Swapping residues on a small binder for a DUF4326 domain protein

The most distinctive residue at this site is an aspartate on a target helix. It is surrounded by mostly oily or small neighbors, so a binder must cover a greasy surface and also answer one negative charge. The target is a DUF4326 domain-containing protein from Mycobacteriaceae, and the binder is a 78-residue minibinder.

Target sequence: MTAPRRIKLRRVKGWRLHDISPNAIVVARPSKWGNPWRVDFAAVVGPGMDHVAYLTPEAARAVAADIYRAWLTNHWPDTITTHLAPRWTTPQLSDRRRWILDHLPELRGHDLACWCPLEDEHGHPVPCHADALLDIANQGGAS
Starting binder sequence: MTFREIPRIDEESDLRKIDEFLRKEGISDKVVELLLFLVRPLLRLPKEQTLIYKSKDFTIKIIVSKESIRIFLRRNPQ

Backbone model:
């Protein structure tokens, strides 16, 4: 039995996800599993906040993955929700979080596919929101 | 401009020293909490990363490498 893993989606002629993993589930946007937080180079600024954070691309990707995990696990610092808002409203975020948590068992044992690279140019792992989904759905067996 | 270089030890020690420095410089609890949250995942990355936090009153640049964390604080004129 092979532990479920992340798969990088590719835009290459002839490449088919389900040739690689017949039961893989796509967790990239626009699926409901997708990460609402996109932190490319400029941080998201919520209503009433005059602050902006800028991150290097690799840092932005790592932060976006950590925000997603903190969101699903409810391990937020008191102020984080008000300062790193996505373009979604609070009810939209609450509804999506509930949907994800309710449907997490559907991911158990499945490979998860997203656009995020698996490794950088030096072979180091690249973080992705799919890591949180893998860990939580399979009871953190890959922590 | 104020500058601090913190040698890397481990994730929690590194964050605590950043916390202490920023609070000593008068950065509010809410901003410190946010910055620590943003920096934590950067400590796990193999390559040097930069965070620049801009507000009306100040700009903070944090450069995270394997060897050290460098913090630059500039207070903006009003």
């Amino acid at each position: 039995m092979t532990a479920p893993r992340r798969i990088k989606l590719r835009r290459v002629k002839g490449w088919r996800l389900h040739d690689i993993s017949p039961n893989a589930i796509v967790v990239a946007r626009p699926s409901k599993w997708g990460n609402p937080w996109r932190v490319d180079f400029a941080a998201v600024v919520g209503p009433g906040m005059d602050h902006v954070a800028y991150l290097t691309p690799e840092a932005a990707r790592a932060v976006a993955a950590d925000i997603y995990r903190a969101w699903l696990t409810n391990h937020w610092p008191d102020t984080i929700t008000t300062h790193l808002a996505p373009r979604w409203t609070t009810p939209q975020l609450s509804d999506r979080r509930r949907w994800i948590l309710d449907h997490l068992p559907e991911l158990r044992g499945h490979d998860l596919a997203c656009w995020c690279p698996l490794e950088d140019e030096h072979g180091h792992p690249v973080p992705c929101h799919a890591d949180a989904l893998l860990d939580i759905a399979n009871q953190g067996g890959a922590s | 401009m104020t500058f601090r270089e913190i040698p890397r030890i481990d994730e929690e020690s590194d964050l605590r020293k950043i916390d202490e420095f920023l609070r000593k410089e008068g950065i509010s609890d809410k901003v410190v909490e946010l910055l620590l949250f943003l920096v934590r995942p950067l400590l796990r990355l193999p390559k040097e990363q930069t965070l620049i936090y801009k507000s009306k009153d100040f700009t903070i640049k944090i450069i995270v490498s394997k060897e050290s964390i460098r913090i630059f604080l500039r207070r903006n004129p009003q």

That aspartate is D66 of the target. In the starting design, binder helix 2 lies across it: R44 forms a salt bridge with D66, while F37, L38, P41 and L42 cover target residues such as A59, A62, V63, I67 and I80. Binder strand 2 runs along a target strand, with I52 and K54 pairing backbone to backbone with Y54 and V52. Between them, binder K47 forms salt bridges with target E58 and E121.

Every effect described here rests on an interface score from a structure prediction model, so structures and outcomes alike are computed, not measured. Each mutant is compared with the reference, the best design so far, and replaces it only if predicted to be better.

The first mutant carries one replacement on helix 2, E33->F. The predicted verdict on E33->F is strongly reduced binding. In the reference, E33 rests against target P77. The new phenylalanine reaches I80 and L84 instead, but the whole pose shifts: binder K30 leaves T79, F37 trades P77 for W76, and K54 loses its backbone pairing with V52. The bulky ring probably fits only if the helix moves, at the strand's expense. The reference stays.

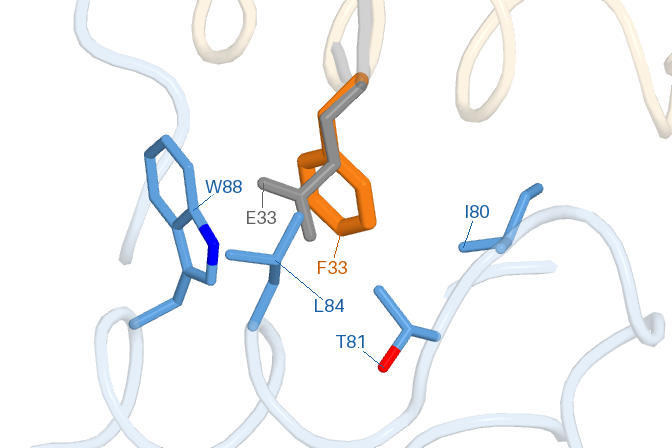
Close-up of E33->F with the old binder laid onto the new pose, showing the old side chain in gray, the new one in orange and target residues I80, T81, L84 and W88 in blue. Only one of the repeated predictions is pictured each time, with dashes for its possible hydrogen bonds; only those that persist from model to model count as bonds in the text.

The same position takes a tyrosine next, E33->Y. Annotation for the binder: E33->Y is predicted to make it bind the target worse, though by less than phenylalanine did. The tyrosine gives up P77 and makes only slight contact with I80, while binder F37 again moves from P77 to W76. A large aromatic side chain seems to gain little here for the room it takes. The reference is unchanged.

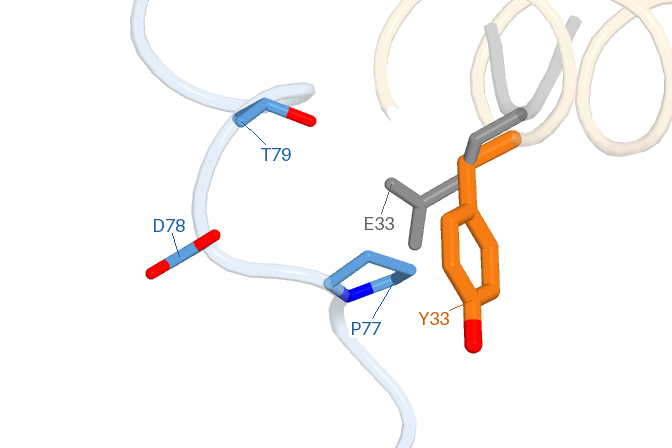
Close-up of E33->Y, with target residues P77, D78 and T79.

Now the edits move to strand 2, with Q49->E. In comparison to the reference, the binder carrying Q49->E shows a large predicted loss of affinity for the target. Q49 hydrogen-bonds to T56 and to the backbone of A59, and also packs against A59. The glutamate keeps only the T56 bond, and the neighboring binder residue L45 slides from E58 to A59. The swap trades a neutral amide for a negative charge near target E58, which may well be repelled. The glutamine stays in the reference.

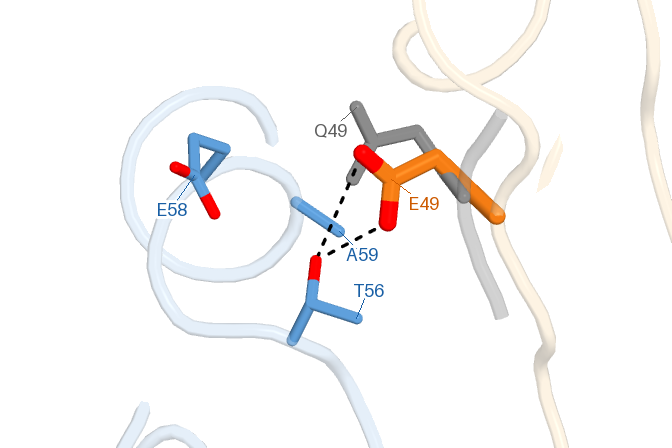
Close-up of Q49->E, with target residues T56, E58 and A59.

Four replacements arrive together in the next mutant: L38->A, K47->R, I52->Y and Y53->H. The predicted verdict on the set is reduced binding. A38 hardly reaches target V63, which L38 covers well. R47 still bridges E58 but swaps E121 for D120, Y52 keeps its backbone pairing with Y54, and H53 packs on H51 and V52 without the hydrogen bond that Y53 makes to H51. Binder F37 also loses P77. Lost greasy contact at 38 could contribute, but the set can't be separated. None of the four is carried forward.

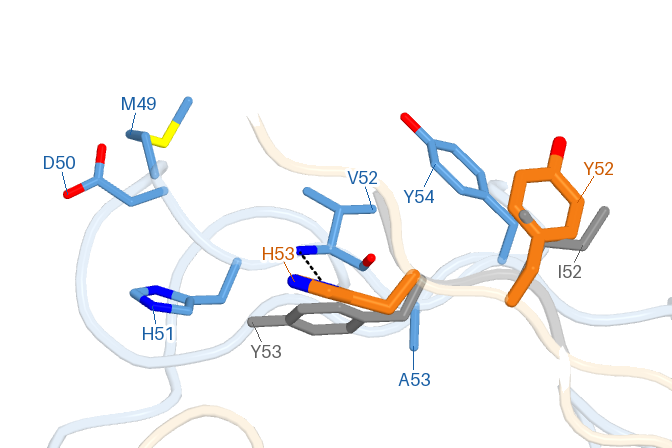
Close-up of Y53->H and I52->Y, with target residues M49, D50, H51, V52, A53 and Y54.

The following mutant combines K30->R, P41->L, L45->V and Q49->V. Annotation for the binder: this set is predicted to make it bind the target much worse. The model doesn't settle on a reliable placement, so new contacts can't be read. What is at stake is clearer: K30 touches T79, P41 covers A62, V63 and D66, L45 sits against E58, A62 and P127, and Q49 makes its two hydrogen bonds. Valine can't make side-chain hydrogen bonds, which may be part of the trouble. The reference holds.

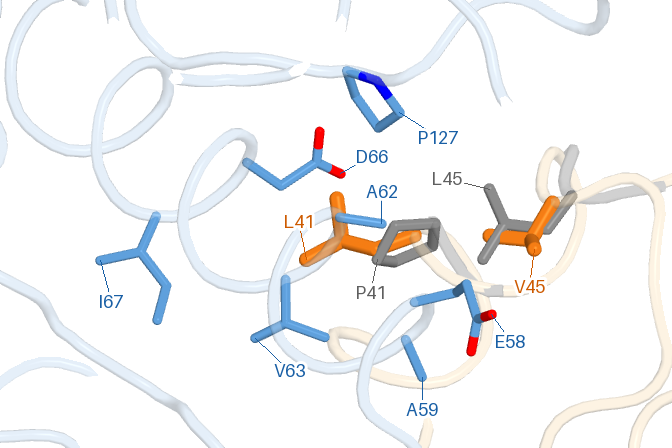
Close-up of P41->L and L45->V, with the mutant laid onto the earlier design's pose and target residues E58, A59, A62, V63, D66, I67 and P127.

Another set of four follows: S28->E, K30->E, L34->I and S55->A. In comparison to the reference, the binder carrying these replacements shows a predicted gain in affinity for the target. E30 leaves T79 for H83, and I34 moves from I80 to the same histidine. E28 only grazes P47 and H51, where S28 had no steady contact, and A55 keeps the packing on H51 that S55 had. Elsewhere, binder I52 now packs on Y54 and Y53 on V45. An acid beside a histidine is a plausible pairing, but no single replacement can claim the gain. All four are carried forward into the new reference.

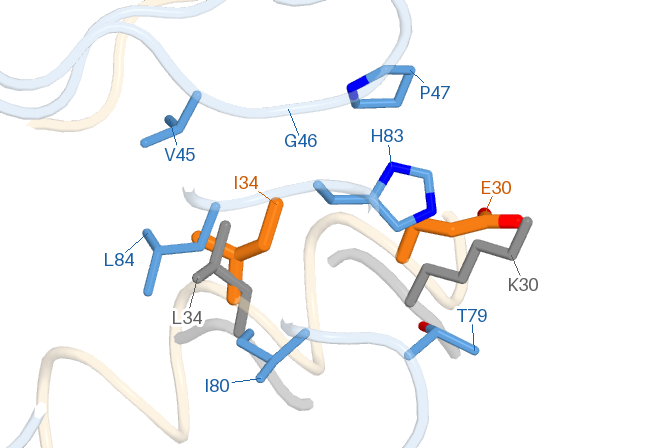
Close-up of L34->I and K30->E, with target residues V45, G46, P47, T79, I80, H83 and L84.

On strand 2, a single replacement trims a side chain: L51->A. The predicted verdict on L51->A is strongly reduced binding. L51 packs on target L55, whereas the alanine only brushes Y54 and L55. The damage spreads along the strand, where I52 loses its packing on Y54, Y53 its packing on V45, and K54 its backbone pairing with V52. New contacts from binder D29 and E33 to H83 and T82 don't compensate. The likely reason is that alanine is too small to fill the space. L51 stays.

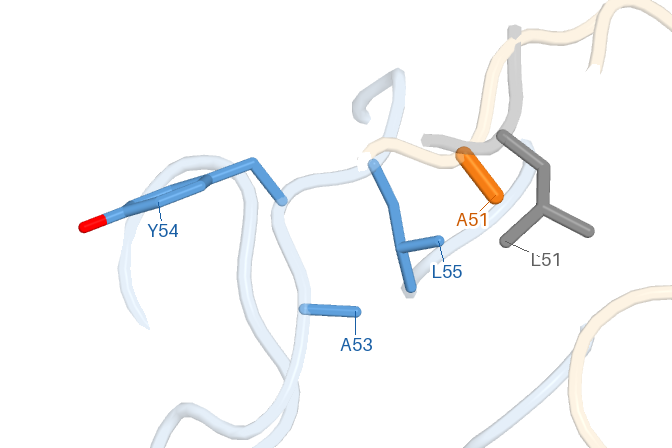
Close-up of L51->A, with target residues A53, Y54 and L55.

The next mutant joins V31->T, E33->P, L45->Y and Y53->R. Annotation for the binder: the set is predicted to make it bind the target much worse. In the reference, V31 packs on P47, E33 hydrogen-bonds to T79, L45 covers E58, A62 and P127, and Y53 packs on V45 and H51 and hydrogen-bonds to H51. The mutant's placement is too uncertain to show what replaces these. Proline within a helix often disrupts it, so E33->P is one suspect among four. The reference remains as it was.

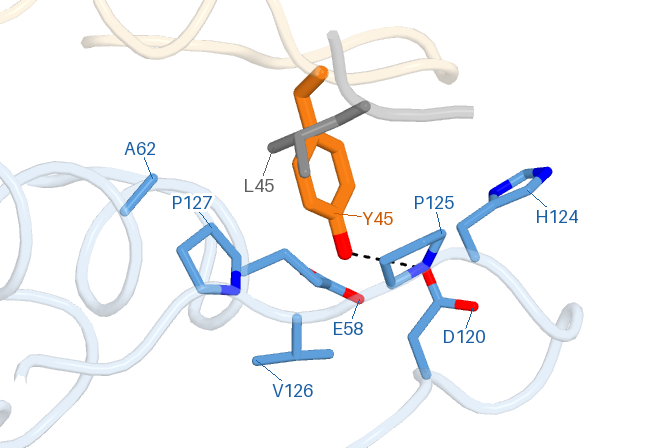
Close-up of L45->Y, with target residues E58, A62, D120, H124, P125, V126 and P127.

Helix and strand both change in the mutant with L38->P, P41->G, Q49->R and Y53->H. In comparison to the reference, it shows a large predicted loss of affinity for the target. The model again offers no trustworthy pose. The residues replaced include L38 on V63, P41 on A62, V63 and D66, and the hydrogen-bonding Q49 and Y53. Proline and glycine both tend to weaken helices, and here both land in the one that covers the target, a probable but unisolated cause. Nothing is carried forward.

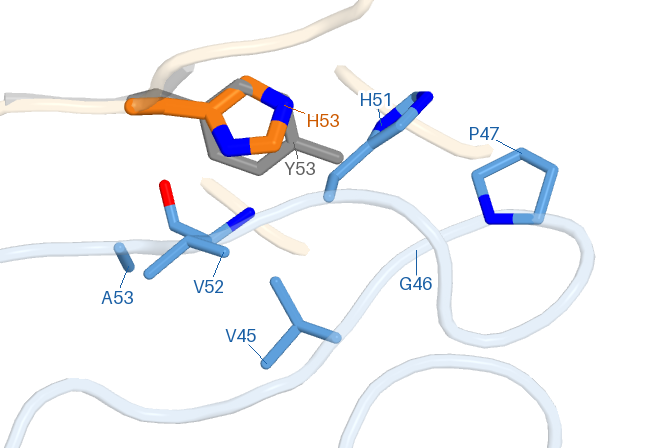
Close-up of Y53->H, with the mutant laid onto the earlier design's pose and target residues V45, G46, P47, H51, V52 and A53.

Next come E28->P, F37->W, K47->R and A55->L. The predicted verdict on this set is unchanged binding. W37 gathers H75, W76 and P77 but gives up F37's contacts with I67, I80 and L84. R47 keeps E58, swaps E121 for D120, and adds packing on H122 and a hydrogen bond to H124. P28 has no steady contact, L55 of the binder still packs on H51, and the backbone of T50 loses a hydrogen bond to T56. Gains and losses may simply cancel. The reference keeps its own residues.

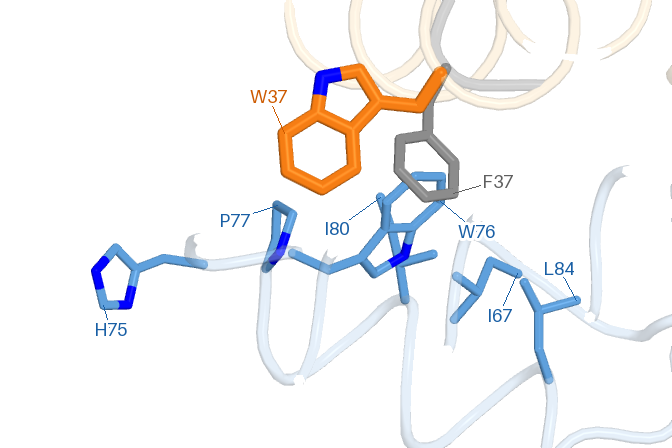
Close-up of F37->W, with target residues I67, H75, W76, P77, I80 and L84.

The mutant after that carries L38->F, L42->F, K47->E and L51->I. Annotation for the binder: these replacements are predicted to make it bind the target much worse. Its pose is unreliable, so only the old contacts can be discussed: L38 on V63, L42 on A59, L51 on L55, and K47 bridging E58 and E121. K47->E sets a negative charge where the target already has two, so repulsion is a reasonable suspicion, though the other three changes could matter as much. The reference stands.

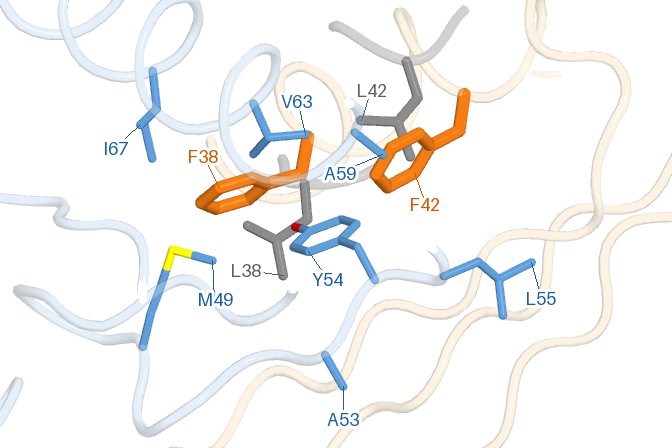
Close-up of L38->F and L42->F, with target residues M49, A53, Y54, L55, A59, V63 and I67.

E33->R, L42->R, K47->M and I52->L form the next set. In comparison to the reference, the binder carrying them shows a large predicted loss of affinity for the target. No dependable pose emerges. In the reference, E33 hydrogen-bonds to T79, L42 packs on A59, K47 holds its two salt bridges, and I52 pairs with and packs on Y54. Methionine has no charge to offer E58 and E121, and arginine is a poor match for the greasy spot at A59; either could contribute. All four are dropped.

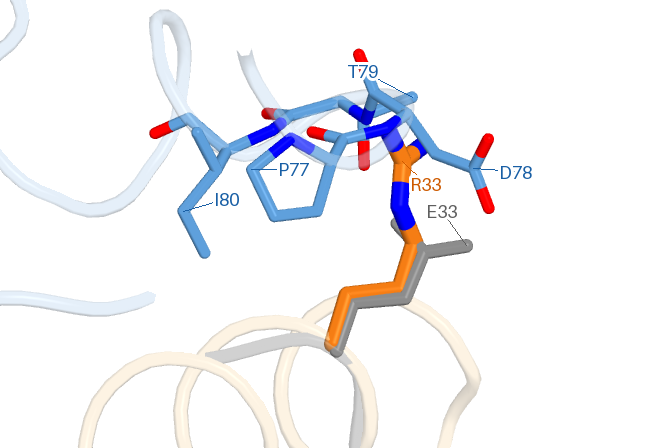
Close-up of E33->R, with the mutant laid onto the earlier design's pose and target residues P77, D78, T79 and I80.

Position 49 returns alone, as Q49->D. The predicted verdict on Q49->D is strongly reduced binding. The aspartate still hydrogen-bonds to T56 and packs on A59, and it even gains a bond to the backbone of L55. But it loses the backbone of A59, and its neighbors suffer: T50 loses its backbone pairing with T56, K47 its salt bridge with E121, and L45 its packing on A62. As with glutamate, a negative charge near E58 is a likely problem. Q49 stays.

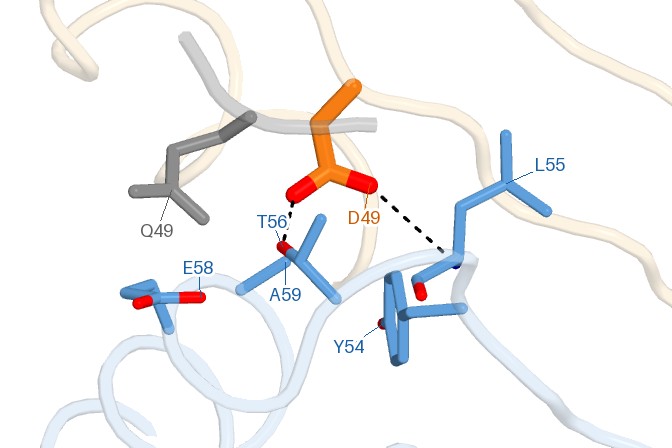
Close-up of Q49->D, with target residues Y54, L55, T56, E58 and A59.

Position 51 also returns, this time with a larger side chain, L51->F. Annotation for the binder: L51->F is predicted to make it bind the target worse. The phenylalanine keeps L55 and adds A53, and binder I34 picks up G46. Against that, Q49 loses both its bond to the backbone of A59 and its packing there, and T50 loses its pairing with T56. The ring is probably too big to sit here without disturbing the strand. The leucine is kept.

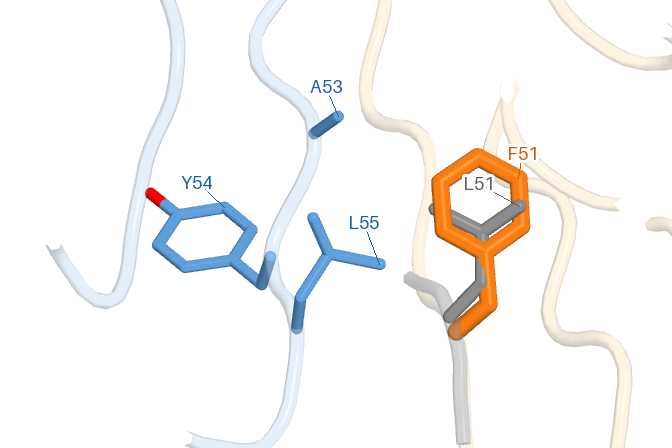
Close-up of L51->F, with target residues A53, Y54 and L55.

Back on helix 2, a single replacement swaps an aromatic ring for a flexible chain: F37->M. In comparison to the reference, the binder carrying F37->M shows a predicted gain in affinity for the target. M37 keeps I67, W76, I80 and L84, giving up only P77. Binder R40 now forms a salt bridge with D66. There are costs, since K47 loses E121 and Q49 loses its contacts with A59. A slimmer, flexible side chain may cover the same greasy patch while letting R40 reach the acid. M37 is carried forward into the new reference.

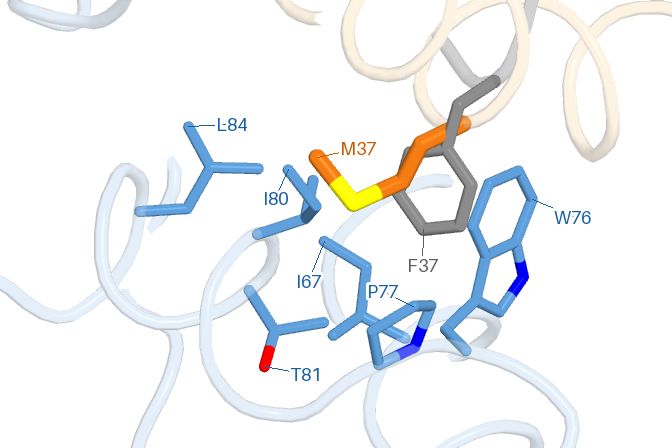
Close-up of F37->M, with target residues I67, W76, P77, I80, T81 and L84.

The next set is V31->A, E33->Y, I34->M and Q49->V. The predicted verdict on these four is strongly reduced binding. Again the pose can't be trusted. In the reference, V31 packs on P47, E33 lightly meets W76 and I80, I34 packs on H83, and Q49 hydrogen-bonds to T56. Valine can't replace that last bond, a plausible but unproven share of the loss. The reference is untouched.

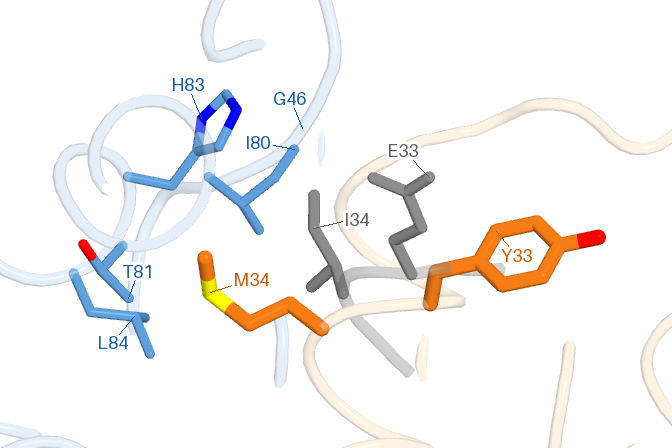
Close-up of I34->M and E33->Y, with the mutant laid onto the earlier design's pose and target residues G46, I80, T81, H83 and L84.

One very conservative replacement follows, L35->I. Annotation for the binder: L35->I is predicted to make it bind the target worse. Neither side chain has a steady contact with the target, so the interface doesn't explain the result. An effect on the binder's own packing is possible, but the contacts can't show it. L35 stays.

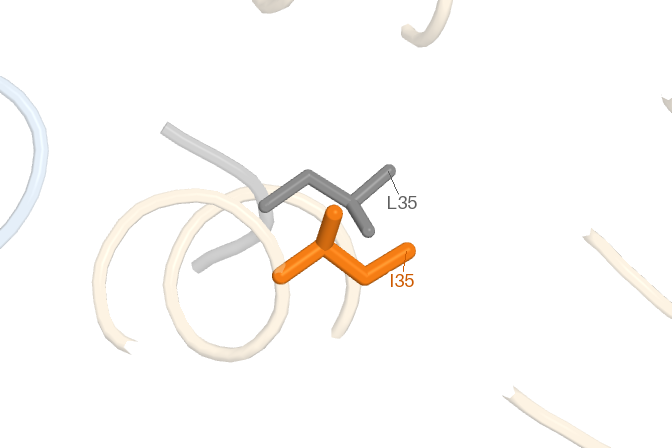
Close-up of L35->I, where no target residue is close enough to be drawn.

Then come E28->P, R40->K, P41->L and K54->E. In comparison to the reference, this binder shows a large predicted loss of affinity for the target. K40 has no steady contact, so both the salt bridge to D66 and the packing on W76 disappear, and R44 loses D66 as well. L41 keeps V63 and D66 but not A62, M37 loses I67, and V31 loses P47. E54 keeps both its backbone pairing with V52 and its packing on Y54. Leaving D66 without a partner is a likely contributor, though the set is mixed. The reference stays.

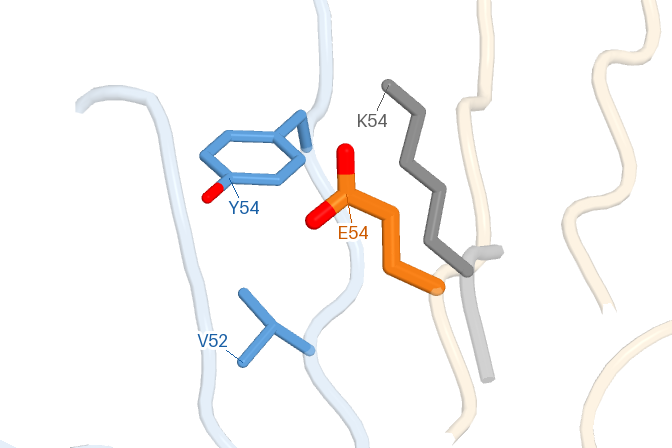
Close-up of K54->E, with target residues V52 and Y54.

The overall best design is therefore the one set by F37->M, with E28, E30, I34, M37 and A55 in place of the original residues. It is predicted to bind far better than the starting design, with a confident modelled interface.

Final binder sequence: MTFREIPRIDEESDLRKIDEFLRKEGIEDEVVEILLMLVRPLLRLPKEQTLIYKAKDFTIKIIVSKESIRIFLRRNPQ

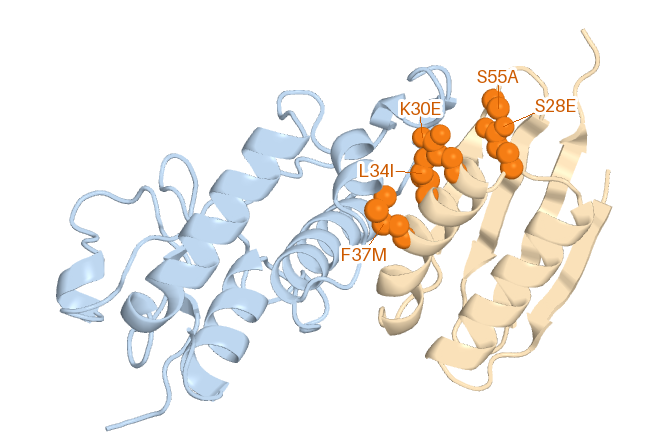
The whole final complex, with the target in pale blue, the binder in pale orange and the side chains that differ from the start as orange spheres.

What does this target want from a binder? On helix 2, the predictions favor an oily, flexible side chain at 37: methionine beats phenylalanine on its own, while tryptophan appears only in a mixed set that breaks even. L38, P41 and L42 cover V63, A62 and A59, and every set that changes any of them is predicted to be worse, though none was tested alone. D66 calls for positive charge. The final model gives it both R40 and R44, and the one set that turns R40 into lysine loses both salt bridges.

At 33, the predictions favor keeping glutamate and avoiding aromatic rings. Acid at 30 and isoleucine at 34, both near H83, belong to a favorable set, but their separate worth is unknown. L35 is worth keeping even though it doesn't touch the target.

On strand 2, position 51 wants leucine: alanine and phenylalanine are each predicted to be worse. Position 49 wants the neutral, hydrogen-bonding glutamine, and acids there are the clearest thing to avoid. Y53 supports the strand through H51, but was changed only in mixed sets. Near target E58, a basic residue at 47 looks sensible, with arginine tolerated in the break-even set. Above all, the predictions favor side chains that fill their space without disturbing the backbone pairing beside them.